The target is an IPExxxVDY family protein from Flavobacterium.

Target sequence: MIIGNKENFAIEFEKLNSNPEMGYGKLWLQNNFFGTKEDLIYLNGYLLSLLDEILNAKIITLNIEDKNPIELFNFLKYFGRNYLILGSTFTDDFEAYCYKSNEKIFLIWKLREVEMIFDELKNYDREIQFCNANYIEIKIVKEDFINQLNKA

Starting binder, a 72-residue minibinder: MTLAEFLWEVLKAGKATPRHILKSGMRFALLLGYTEEEIVEIINAFIEAVGNEEQREALKEVDLEEILEELR

In silico complex, binder last:
């Protein structure tokens, strides 16, 4: 099931038939996915926790417009936990940072240099991914996801 | 869902490494408000209940304190 629009912001998820509290899921921003749909997770808690980290991203008012994606990634990394997306096991193969600016959420990430156990990550682009979405759209998608989880 | 039930489902899914299985269970338990002492106790009981000797021994090698520090 897909909630939202992959070209903007979306949640892709599937419930486990034998135990619908568990399942698989990942996020989409600008046709790029973040996380892996091959890790069996606590669907509600893990995805909502990730969405809350993203929606609570700190505001950047500093001049960052002259930074390319590599420079921006290293800049955000320098501030440690301030912009870090911790995520859950389904995002552990990514190093990710997030900030809010001008009513948009910016997410920047790269695949870690570790052994890939999930098939969809084996051919994943190893260059830094830099994406954004409207804050309001992320909130709407989160609310729709909650409604889908509550449907018996 | 209990931590033990979650761990069995992740183990049965068959894609994850021993460390990934236990880290996933520990993250689940923390979200549900288990104490770190409860988590370690239940995980150790889960490991001893794994019937396959090779899987059980691999799970025993995982450093639970290292994972707890990552999750704090």

All structures and binding outcomes here are predictions from modeled complexes, not measurements.

## Round 1: A16S

Which way does the binder edit A16S shift predicted affinity?

Result: Neither way; affinity is likely unchanged, and the starting binder remains the working design.

A16 sits in a loop and only grazes the target's I117. Serine grazes D39 as well, but its hydroxyl finds no hydrogen bond, which may be why it adds nothing.

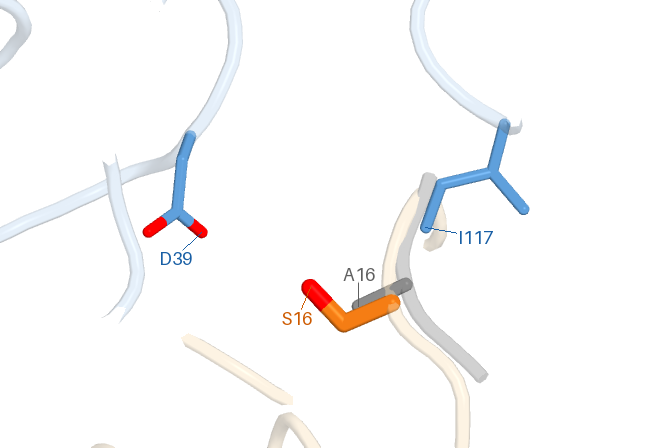
A16S near the target's D39 and I117, with the old side chain gray, the new one orange and target residues blue. Only one of the repeated predictions is pictured each time, with dashes for its possible hydrogen bonds; the discussion ignores those that don't recur across predictions.

## Round 2: L31M

Is the L31M variant expected to bind at least as well as the working design?

Result: Yes, it roughly matches it. L31 stays.

In binder helix 2, leucine rests against the target's G45 and Y46, and methionine does the same. Glycine has no side chain, so either nonpolar residue can presumably lie close to the target's helix.

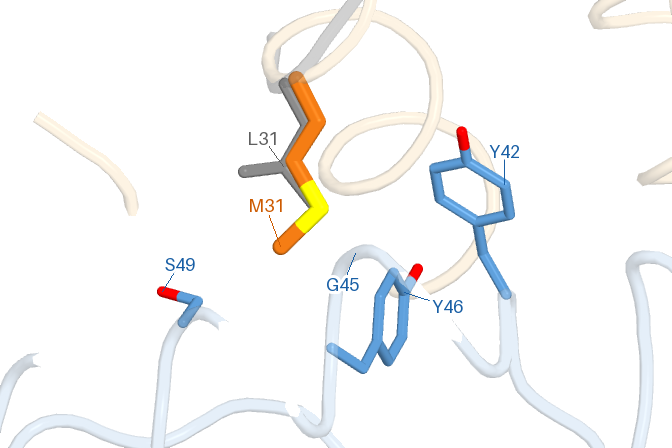
L31M with the target's Y42, G45, Y46 and S49.

## Round 3: F28Y

Does F28Y retain, exceed or fall short of the working design's predicted binding?

Result: It retains it, and the edit is not adopted.

F28, in helix 2, lies against the target's Y42 and hydrogen-bonds to Y46 through its own backbone. Tyrosine keeps both contacts and also leans on Y46. The shared ring seems to matter more than the added hydroxyl.

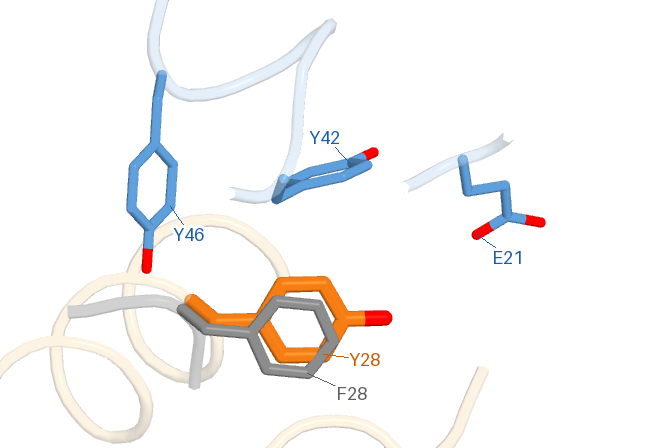
F28Y with the target's E21, Y42 and Y46.

## Round 4: M1G

In which direction does M1G move predicted affinity?

Result: Sharply downward. M1 stays.

The binder's first residue nestles against the target's loop residues E21 and M22. Removing its side chain may cost a nonpolar anchor, but the variant's placement is too uncertain to say which contacts survive.

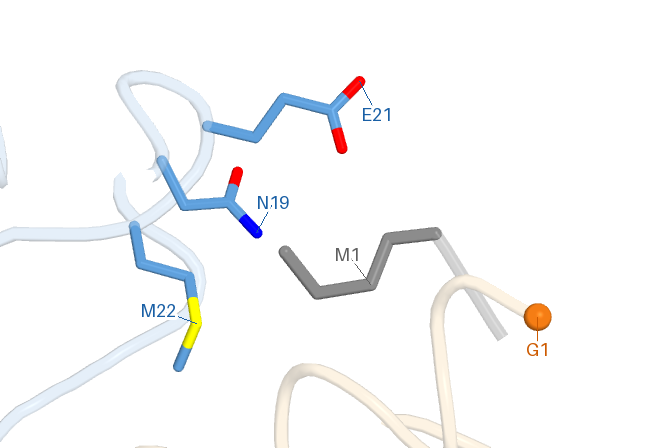
M1G, laid onto the earlier design's pose, with the target's N19, E21 and M22.

## Round 5: R27F

Does R27F clear the bar set by the working design?

Result: Yes, it is predicted to surpass it, and R27F joins the working design.

R27, in helix 2, hydrogen-bonds to the backbone of the target's G87 and touches S88. Phenylalanine gives up that bond, keeps S88 and adds packing against Y46. Elsewhere, binder M1 loses contact with target E21. Covering a tyrosine with a ring plausibly pays more than a polar bond for which water competes.

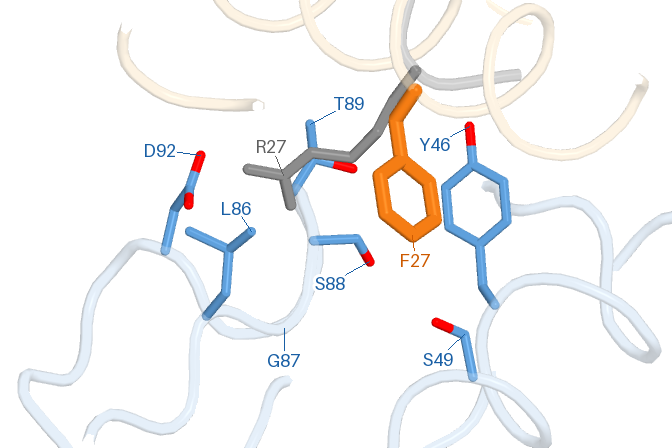
R27F with target residues including Y46, G87 and S88.

## Round 6: A13T

Does modeled binding hold, improve or decline with A13T?

Result: It declines, so A13 stays.

Both alanine and threonine sit against the target's L40 from helix 1, so the contacts do not explain the loss. Threonine branches close to the backbone and suits helices less well, which could contribute.

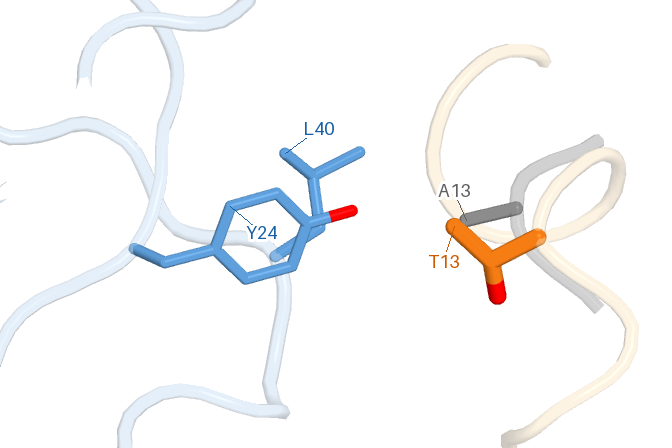
A13T with the target's Y24 and L40.

## Round 7: E9G

Which way is E9G expected to push affinity?

Result: Downward, and the edit is dropped.

E9, in helix 1, lies against the target's M22, whereas glycine only brushes M22 and L40. New contacts from binder M1 to target E21 and binder F6 to target I41 do not compensate. Lost side-chain packing and a looser backbone are both plausible causes.

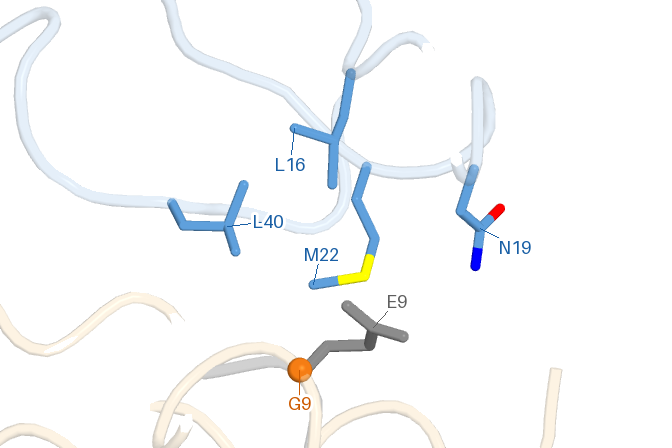
E9G with the target's L16, N19, M22 and L40.

## Round 8: F28N

Is F28N at least the equal of the working design in predicted binding?

Result: No, it falls far short. F28 stays.

F28 now spans the target's Y42 and Y46. Asparagine reaches only Y46, though binder F6 picks up target I41. Since tyrosine is tolerated here, the position appears to need a large ring that can cover both target tyrosines.

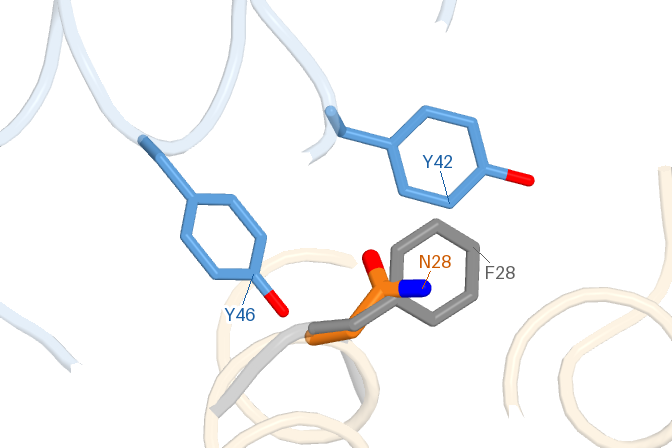
F28N with the target's Y42 and Y46.

## Round 9: L31H

Does L31H retain, exceed or fall short of the working design's computed binding?

Result: It falls short by a wide margin. L31 stays.

Histidine keeps leucine's contact with the target's G45 but loses Y46, while binder F6 gains target I41. Leucine and methionine both reach Y46, suggesting that this spot prefers a pliable, nonpolar chain to a rigid, polar ring.

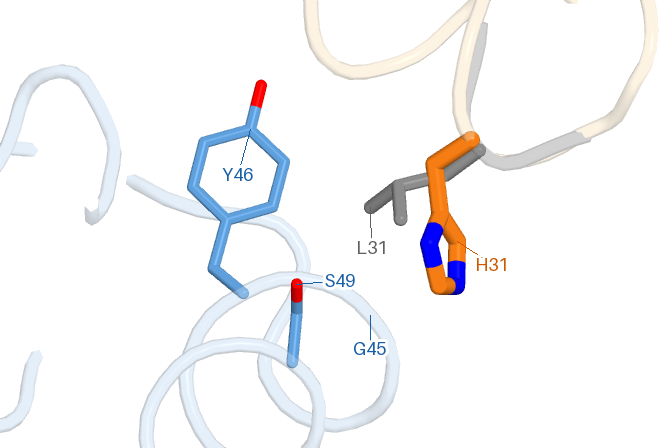
L31H with the target's G45, Y46 and S49.

## Round 10: F27L

In which direction does F27L shift predicted affinity?

Result: Downward, so F27 is kept.

Leucine touches the same target residues, Y46 and S88, but may cover them less fully than a flat ring. Elsewhere, binder F6 gains target I41, and binder E70 comes near the target's D92, where the two negative charges could repel.

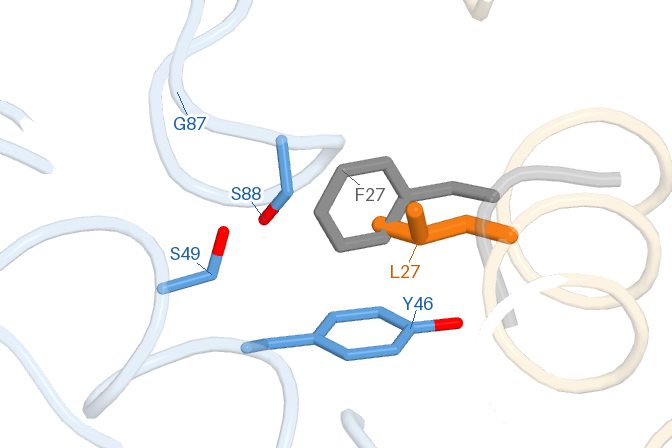
F27L with the target's Y46, S49, G87 and S88.

## Round 11: E70A

Is E70A predicted to bind as well as the working design, or better?

Result: Yes, about as well. E70 stays.

E70, in helix 5, only skims the target's R81 and L86, and alanine skims L86 alone. The position seems too peripheral for its charge to matter much in this design.

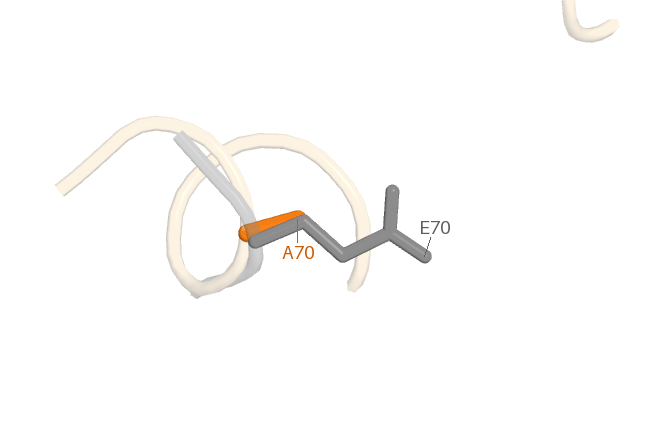
E70A, with no target residue close enough to be drawn.

## Round 12: M1E

Does expected binding hold, improve or decline with M1E?

Result: It declines steeply. M1 stays.

M1 now rests on the target's N19 and M22, but glutamate makes no lasting contact. Binder F6 gains target L40 and I41 without rescuing the variant. Together with M1G, this suggests that the tip of the chain needs a substantial nonpolar side chain.

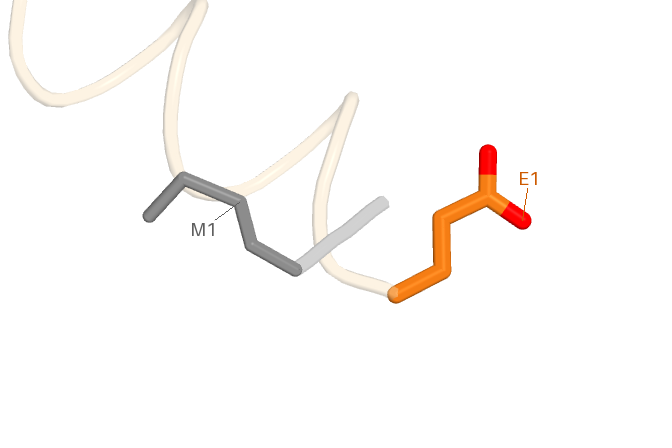
M1E, with the old binder laid onto the new pose and no target residue close enough to be drawn.

## Round 13: S24N

Which way does S24N move predicted affinity?

Result: Upward, and S24N is carried forward alongside R27F.

S24, in helix 2, hydrogen-bonds to the target's Y46 through both backbone and side chain, and touches T89. Asparagine keeps all this and adds hydrogen bonds to target T89 and the backbone of target L40. Binder F6 also gains target I41. The longer amide can both donate and accept, which probably lets it tie these two target loops together.

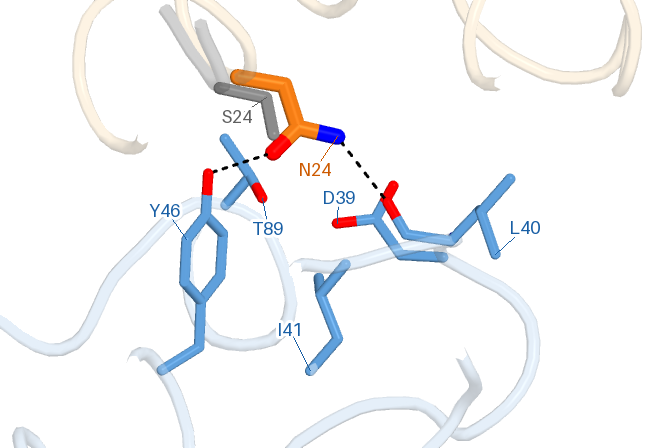
S24N with the target's D39, L40, I41, Y46 and T89.

## Round 14: A16S

On this updated working design, does A16S meet the bar for predicted binding?

Result: Yes, it matches it, and A16 stays.

As in round 1, serine adds only a glancing contact with the target's D39 to the one with I117. The edits adopted since then appear to leave this loop position marginal.

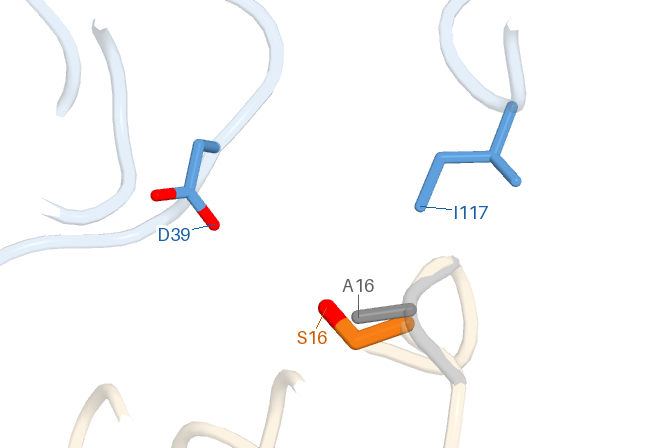
A16S with the target's D39 and I117.

## Round 15: K15R

Does K15R retain, exceed or fall short of the working design's modeled binding?

Result: It retains it. K15 stays.

From their binder loop, lysine and arginine each form a salt bridge with the target's E38, so either positive charge seems to serve. A new backbone hydrogen bond from binder R72 to target R81 brings no evident benefit.

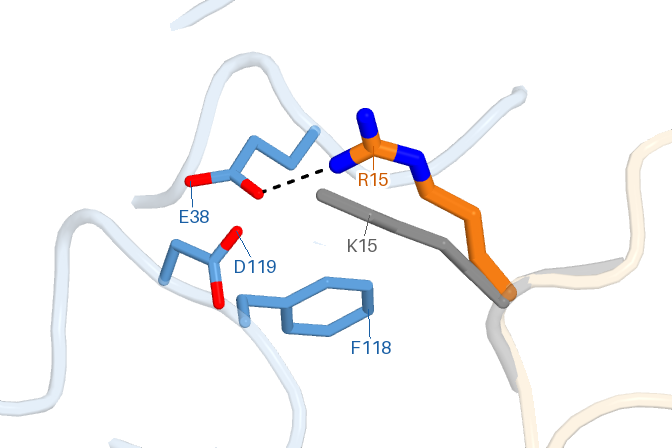
K15R with the target's E38, F118 and D119.

## Round 16: V10M

In which direction is V10M expected to shift affinity?

Result: Strongly downward. V10 stays.

V10, in helix 1, lightly touches the target's M22 and L40. Methionine presses on L40, but binder A13 loses its own contact there. The longer chain may crowd the site or disturb the binder's fold, so a firmer contact need not mean a better fit.

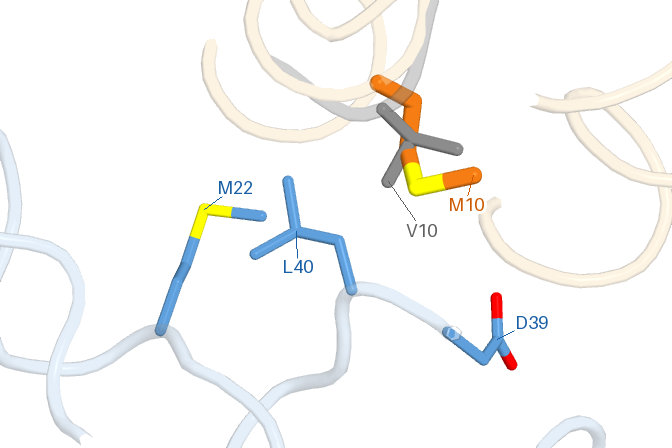
V10M with the target's M22, D39 and L40.

## Round 17: E9P

Does E9P reach the working design's level of predicted binding?

Result: Yes, and it surpasses it. E9P joins the working design.

Proline lies against the target's M22, as glutamate does. Elsewhere, binder M1 gains target Y42, and binder V10 settles onto target L40. Proline usually disrupts helices, but here it may reshape helix 1 helpfully while offering M22 a nonpolar ring. Glycine also removes the charge yet fares worse, so charge removal alone is an unlikely explanation.

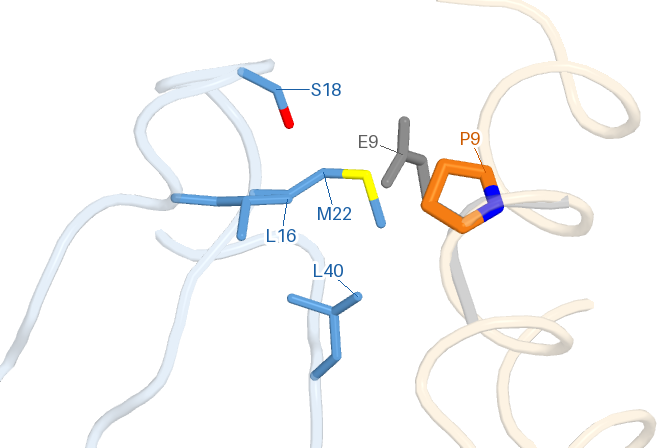
E9P with the target's L16, S18, M22 and L40.

## Round 18: H20R

Does predicted binding hold, improve or decline with H20R?

Result: It declines heavily. H20 stays.

H20, in helix 2, hydrogen-bonds to the target's D39 and fits against D39, T89 and F118. Arginine leaves these for a salt bridge with target D93, a hydrogen bond to D92's backbone and packing on D92 and I117.

Binder K15 gains target F118 but loses its salt bridge to D119, while binder V10 and K23 lose their packing on target L40 and T89, respectively. Binder R72 gains a backbone bond to target R81. Arginine seems too long for histidine's niche, unsettling its neighbors.

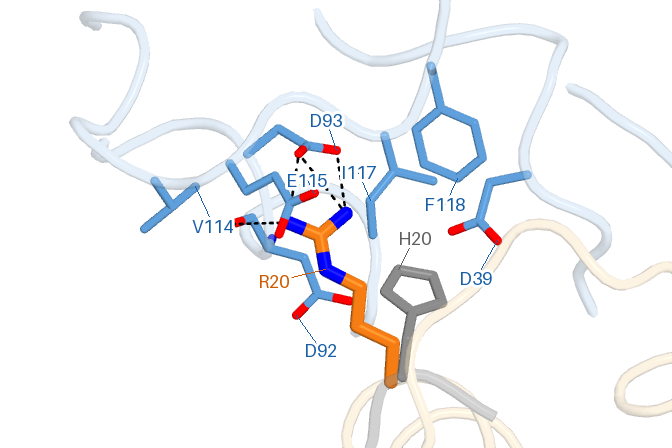
H20R with target residues including D39, D92, D93, I117 and F118.

## What this target wants

The best design carries E9P/S24N/R27F. It is predicted to bind far better than the starting binder, with a confidently modeled interface.

Final sequence: MTLAEFLWPVLKAGKATPRHILKNGMFFALLLGYTEEEIVEIINAFIEAVGNEEQREALKEVDLEEILEELR

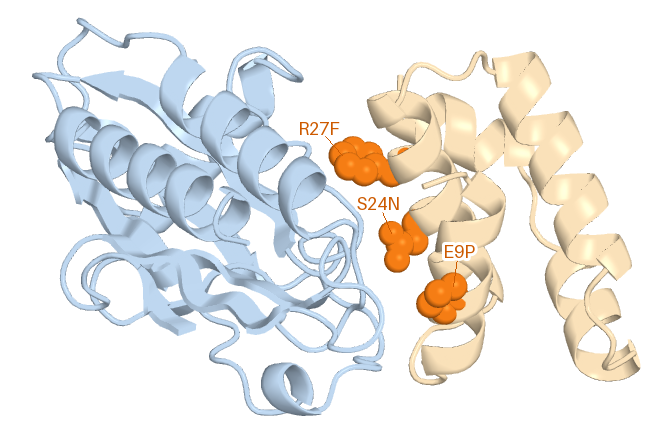
The whole final complex, with the target pale blue, the binder pale orange and side chains that differ from the start as orange spheres.

The predictions favor nonpolar cover from helix 2 over the target's Y42 and Y46: aromatic rings at binder positions 27 and 28, and leucine or methionine at 31. Beside them, they favor compact polar residues, with binder N24 bonding to the target's Y46, T89 and L40 backbone, and binder H20 to its D39.

Around the target's M22 and L40, the models prefer methionine at binder position 1, proline at 9, and small nonpolar residues at 10 and 13. Either lysine or arginine at 15 pairs with target E38, and positions 16 and 70 appear indifferent to the edits tried. Binder F6, T17, K23 and L32 also contact the target but are untested.

The predictions argue against glycine at binder positions 1 or 9, glutamate at 1, leucine in place of the ring at 27, asparagine at 28, histidine at 31, and extra bulk at 10, 13 or 20. A new contact tends to be favored when the neighboring contacts survive it.